# Fitting a nanobody to urease subunit gamma

This site on urease subunit gamma from Streptococcus salivarius poses a mixed chemical problem. Its helices expose greasy side chains among charged and polar ones, while a neighbouring strand offers backbone groups for hydrogen bonding. A binder has to cover the nonpolar surface without leaving buried polar groups short of partners.

Target sequence: MQLTMREQEKMMISLAAMIAQRRKDKGIKLNHPEAVALITDYVLEGAREGKTVAQLMDEARNLLTREDVMEGIAEMIPMIQVEATFTDSTKLVTVHDPIQ

Starting nanobody: EVQLVESGGGVVQPGGSLRLSCAASGFTSILQIEYWYRQAAGIERELIASILLGTVAIYVKSVKGRFTISRDNSENTMYLQMNSLRAEDTGLYYCAKLSEFFPDGPLPLEELIDYWGQGTLVTVSS

All structures and binding outcomes here are computational estimates, and none has been measured. Residues are numbered sequentially along each chain, not by an antibody convention.

At the outset, the nanobody's CDR2 pairs backbone to backbone with target M79, Q81 and E83. CDR1 rests against target M12 and V36, and CDR3 covers a patch that includes target A16, I19 and P33. Each round changes the parent sequence, meaning the best nanobody so far.

## Round 1: I30V

I30V in CDR1 leaves predicted affinity about where it was. Valine is one carbon smaller than isoleucine but still lies against target M12, so the extra carbon appears dispensable. The starting nanobody remains the parent sequence.

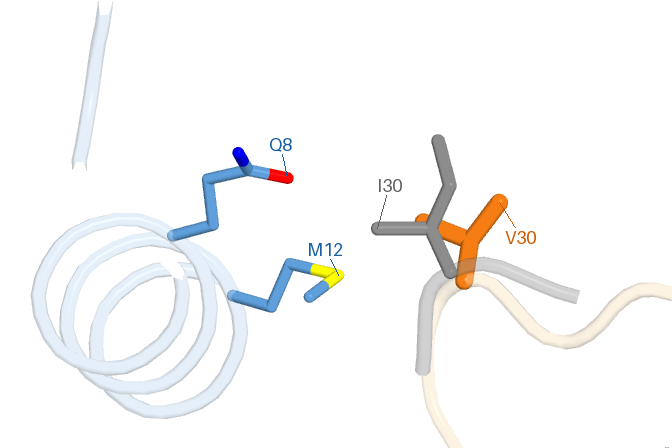
I30V beside target Q8 and M12, with the old side chain in gray, the new one in orange and target residues in blue. Here and below, any dashes link polar atoms that lie close in one sampled model; the text goes by what most predictions agree on, which may be fewer bonds.

## Round 2: A57N and P106I

With A57N in CDR2 and P106I in CDR3, the design is about as likely to bind, by the model. Binder N57 keeps the hydrogen bond to target Q81, which runs between backbones and needs no side-chain atom. Binder I106, like the proline before it, only grazes target M70. Neither change is kept.

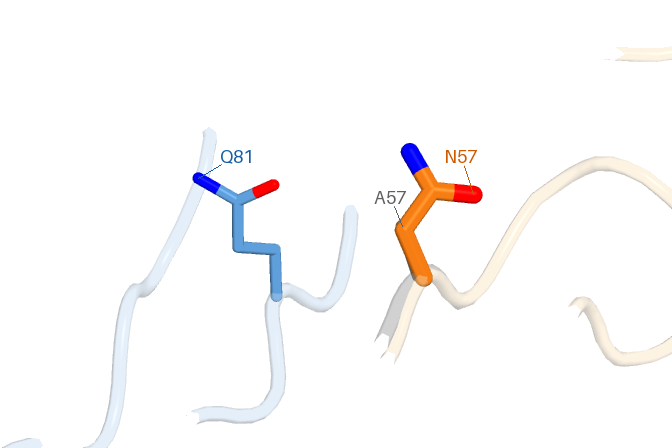
A57N with target Q81.

## Round 3: V56Q and A57L

Predicted affinity falls slightly with V56Q and A57L in CDR2. Binder V56 nestles among target T40, I80 and V82, whereas the longer, polar glutamine only skims the strand. Binder L57 now meets target I80 and V82 but loses the backbone bond to Q81. The new nonpolar contact may partly offset these losses, and the parent sequence stands.

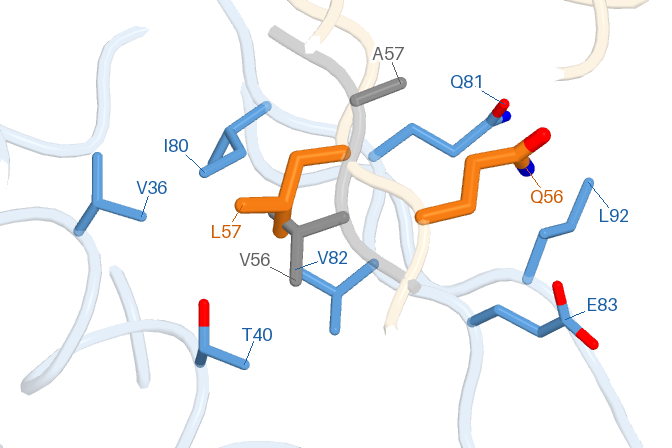
V56Q and A57L near target T40, I80, Q81 and V82.

## Round 4: A57I

A57I alone makes predicted affinity fall sharply. The isoleucine leans on target V36 and I80, the backbone bond to target Q81 passes from binder position 57 to V56, and binder T55 loses its bond to target E83. In this model the paired strands seem to slip out of register, perhaps because isoleucine is hard to accommodate where alanine sits. The change is discarded.

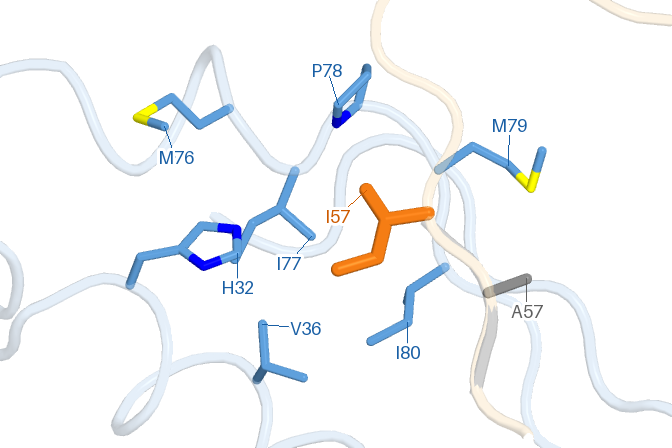
A57I among target V36, M76, M79 and I80.

## Round 5: A57N, I58M and L112S

Combining A57N and I58M in CDR2 with L112S in CDR3 gives a design less likely to bind, by the model. Binder M58 keeps target V36 and I80 but trades I77 for H32, and neighbouring binder Y59 loses its backbone bond to target M79. The short binder S112 hardly reaches target N31. Since A57N is tolerated in round 2 and again holds target Q81, the other changes are the likelier causes. None is retained.

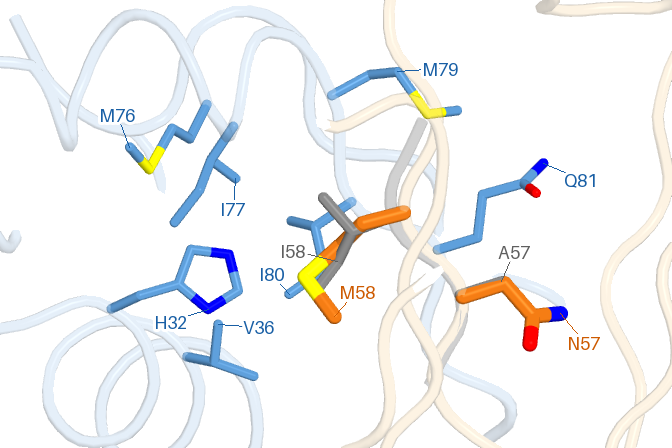
I58M and A57N with target H32, V36, I77, I80 and Q81.

## Round 6: G54T and T55I

G54T and T55I in CDR2 bring a large rise in predicted affinity. Binder G54 has no lasting contact, but threonine sits against target E9 and hydrogen bonds to it through both backbone and side chain. Binder I55 preserves the backbone bond to target E83 while adding contact with R6, E9 and I13.

A hydroxyl suits a carboxylate, and isoleucine can cover the carbon stems of charged residues, so both changes plausibly help, although this round cannot separate them. Both enter the parent sequence.

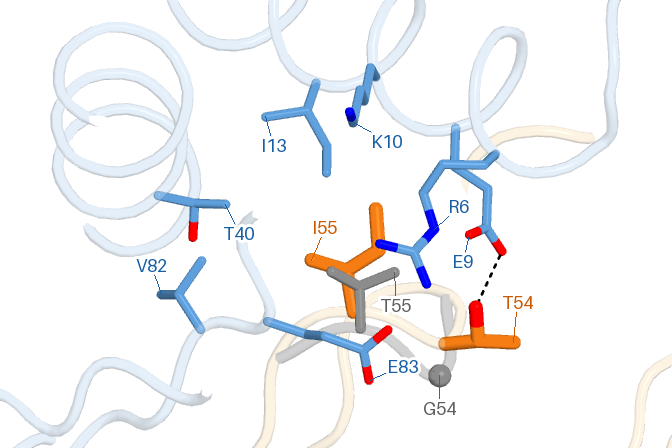
G54T and T55I with target R6, E9, I13 and E83.

## Round 7: I58W, Y59F and F102I

With I58W and Y59F in CDR2 and F102I in CDR3, the model finds binding far less likely. Binder W58 hydrogen bonds to the backbone of target M76 and M79 but gives up V36 and I80. Binder F59 loses the backbone bond to target M79, and binder I102 no longer reaches target R23 or E34. The bulky tryptophan may displace CDR2, since binder T54 also loses its backbone bond to target E9. The parent sequence stays.

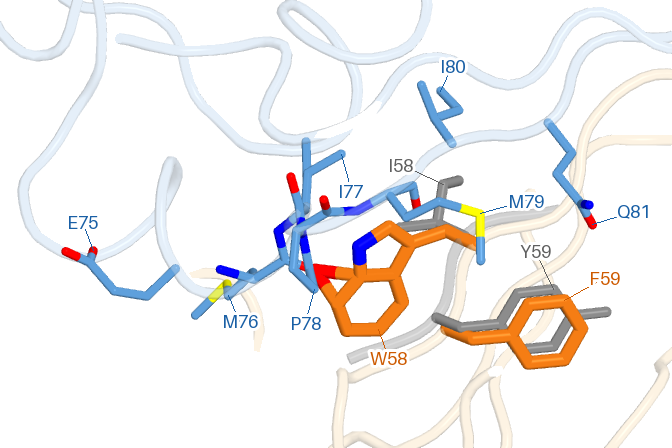
I58W and Y59F along target M76, I77, P78, M79 and I80.

## Round 8: L31F, F102N and P103E

L31F in CDR1, together with F102N and P103E in CDR3, lowers predicted affinity. Binder position 31 shifts from target M12 to A16. Binder N102 gains a hydrogen bond to target R23 but leaves A16 and E34, while binder E103 finds no steady partner. The new polar bond may not repay the loss of an aromatic ring over the helix. These changes are dropped.

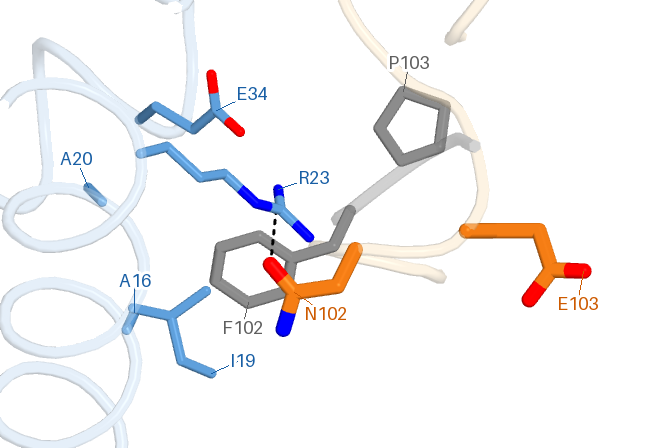
F102N and P103E near target A16, I19, R23 and E34.

## Round 9: I58T, P106Q and L112M

I58T in CDR2, with P106Q and L112M in CDR3, raises predicted affinity slightly. The smaller binder T58 retains target I77 and I80 and releases V36, which binder V56 now touches. Binder Q106 lies against target M70 and hydrogen bonds to the backbone of target K29, using a capacity that proline's side chain lacks. Binder M112 makes fuller contact with target N31. Any of these could supply the gain, and all three are carried forward.

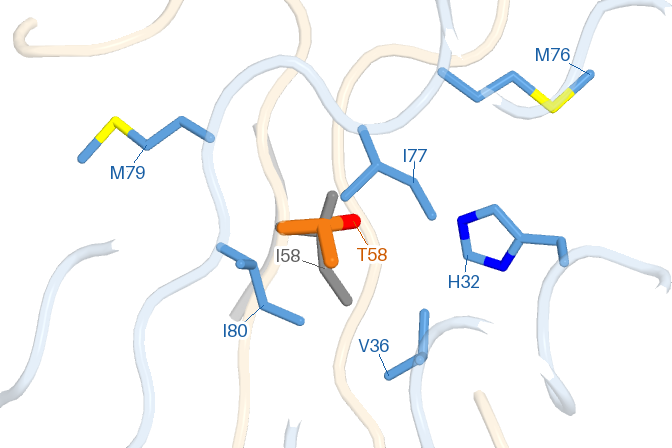
I58T with target V36, I77 and I80.

## Round 10: V56T

After V56T in CDR2, the design is slightly more likely to bind, by the model. Threonine has nearly the shape of valine and keeps the contacts with target V36, T40, I80 and V82. It also adds a hydrogen bond to target T40, the probable source of the gain. T56 joins the parent sequence.

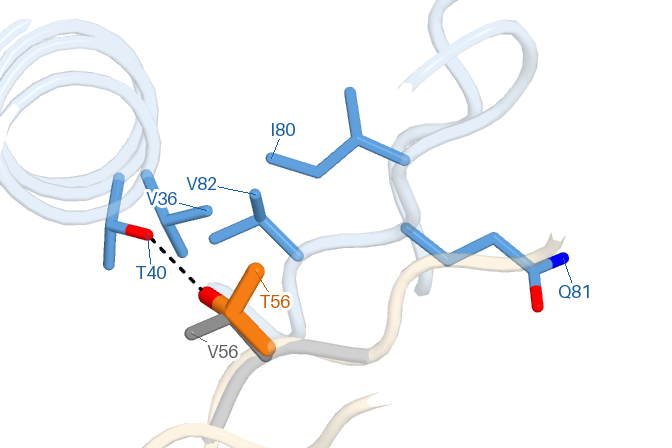
V56T among target V36, T40, I80 and V82.

## Round 11: A57I and L98D

Pairing A57I in CDR2 with L98D in CDR3 sends predicted affinity steeply down. Binder I57 keeps the backbone bond to target Q81 this time, but binder D98 largely withdraws from the nonpolar ring of target P33. Binder Y35 also loses target H32, and binder T54 loses a hydrogen bond to target E9. A charge probably suits this patch poorly, yet A57I is costly alone, so the aspartate's share is unknown. Neither is kept.

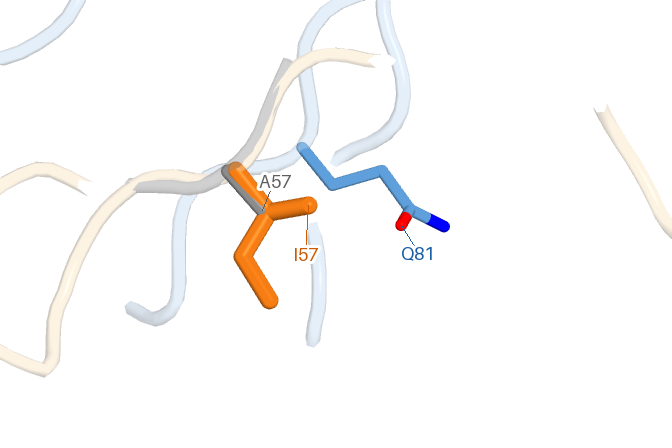
A57I beside target Q81.

## Round 12: L52Y, A57T and L107W

L52Y and A57T in CDR2, plus L107W in CDR3, make modelled binding less likely. Binder Y52 adds target P33 and A37 to the leucine's contacts, binder T57 holds target Q81, and binder W107 merely brushes target M70. Meanwhile, binder I33 loses target P33 and binder Y35 loses its hydrogen bond to target H32. The larger ring at position 52 may be crowding its neighbours. The parent sequence is unchanged.

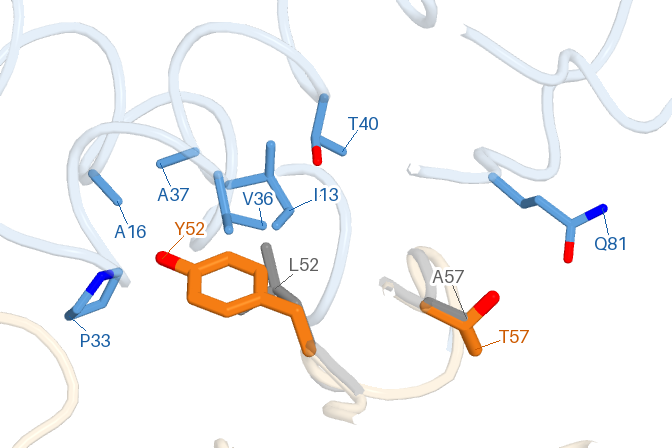
L52Y and A57T with target I13, P33, V36, A37 and Q81.

## Round 13: S29G, I30L and P108D

S29G and I30L in CDR1, with P108D in CDR3, have little effect on predicted affinity. Binder position 29 has no stable contact before or after, binder L30 loosens its contact with target M12, and binder position 108 stays at the fringe of target M70. These peripheral positions appear forgiving. The changes are not adopted.

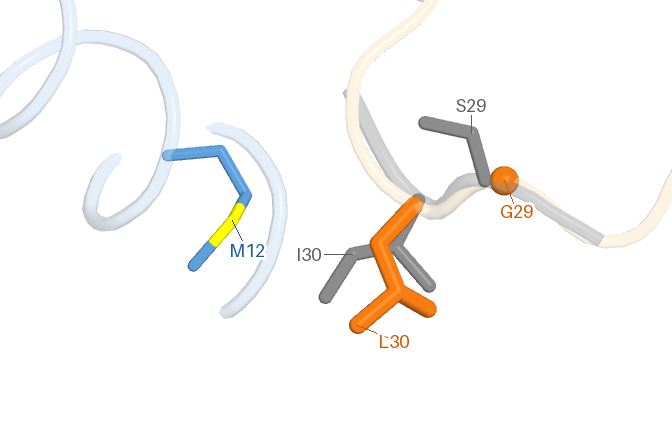
I30L and S29G near target M12.

## Round 14: A57T and M112Y

With A57T in CDR2 and M112Y in CDR3, predicted affinity holds roughly steady. Binder T57 maintains the backbone bond to target Q81, while binder Y112 makes only glancing contact with target N31. Threonine branches next to the backbone just as isoleucine does, so branching alone cannot explain the cost of A57I. The parent sequence remains.

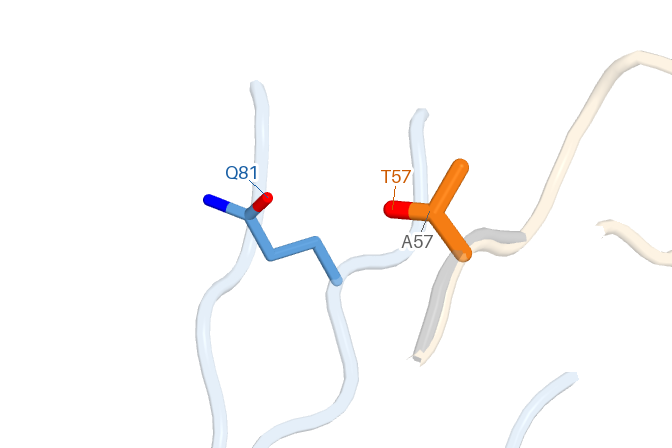
A57T with target Q81.

## Round 15: L53S, L98I and Q106P

L53S in CDR2, with L98I and Q106P in CDR3, leaves the modelled likelihood of binding much the same. Binder S53 keeps target E9 but loses I13, and binder I98 still covers target P33. Restoring proline at binder position 106 removes the bond to target K29, which suggests that this bond is not essential. New contacts from binder I30 to target M5, Q8 and E9 may compensate. Nothing is carried forward.

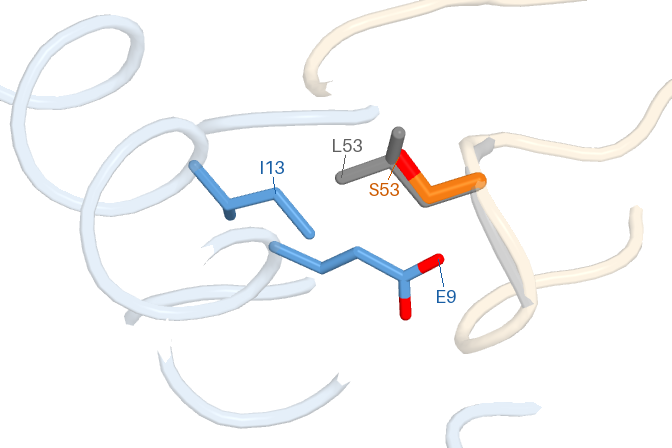
L53S beside target E9 and I13.

## Round 16: L53G and I55T

L53G and I55T in CDR2 produce no clear shift in predicted affinity. Binder G53 gives up most of the leucine's contact. Binder T55 leaves target R6 but hydrogen bonds to E9, touches I13 and L44, and stays paired with E83. Polar bonding may be replacing lost nonpolar contact, so isoleucine does not seem to be required here. The parent sequence is retained.

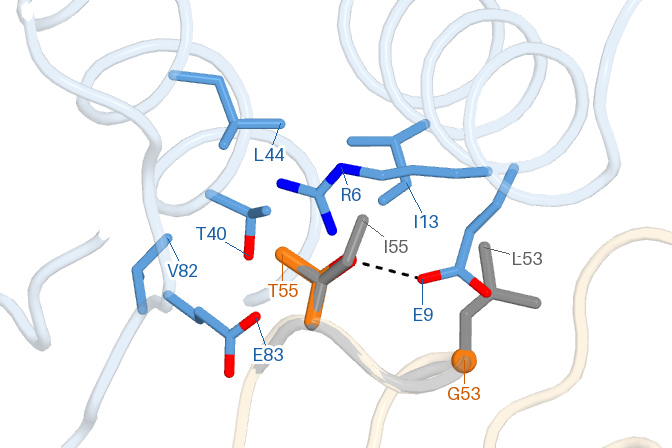
I55T and L53G with target R6, E9, I13, L44 and E83.

## The resulting design

The best design carries G54T, T55I, V56T, I58T, P106Q and L112M. By the model it is far more likely to bind than the starting nanobody, and its interface is predicted with confidence.

Final sequence: EVQLVESGGGVVQPGGSLRLSCAASGFTSILQIEYWYRQAAGIERELIASILLTITATYVKSVKGRFTISRDNSENTMYLQMNSLRAEDTGLYYCAKLSEFFPDGQLPLEEMIDYWGQGTLVTVSS

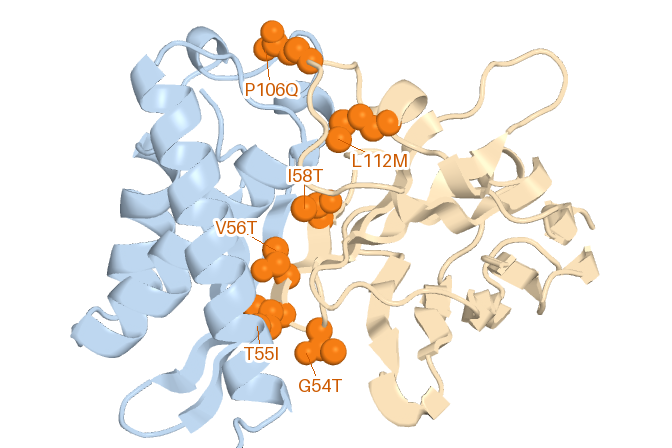
The whole final complex, with the target in pale blue, the binder in pale orange and side chains that differ from the start as orange spheres.

## What this target wants from a binder

The predictions favor a CDR2 whose backbone at positions 55, 57 and 59 pairs with target E83, Q81 and M79, supported by compact side chains. The largest gain comes with binder T54 and I55 together, which surround target E9 with hydrogen bonds and close contact. Threonine at binder position 56 fits a mostly nonpolar hollow while bonding to target T40. Binder position 57 accepts alanine, asparagine or threonine, and 58 accepts threonine or isoleucine.

Elsewhere, the favored designs keep binder Y35 bonded to target H32, an aliphatic residue at binder position 98 against target P33, and binder F101 and F102 over the patch around target A16. Binder positions 29, 30, 53, 106 and 108 appear more permissive.

The clearest change to avoid is isoleucine at binder position 57. The predictions also disfavor designs with methionine or tryptophan at 58, tyrosine at 52, aspartate at 98, or isoleucine or asparagine at 102, though each is tested only alongside other changes. Across this site, they favor adding a contact only when the strand pairing and existing nonpolar cover survive it.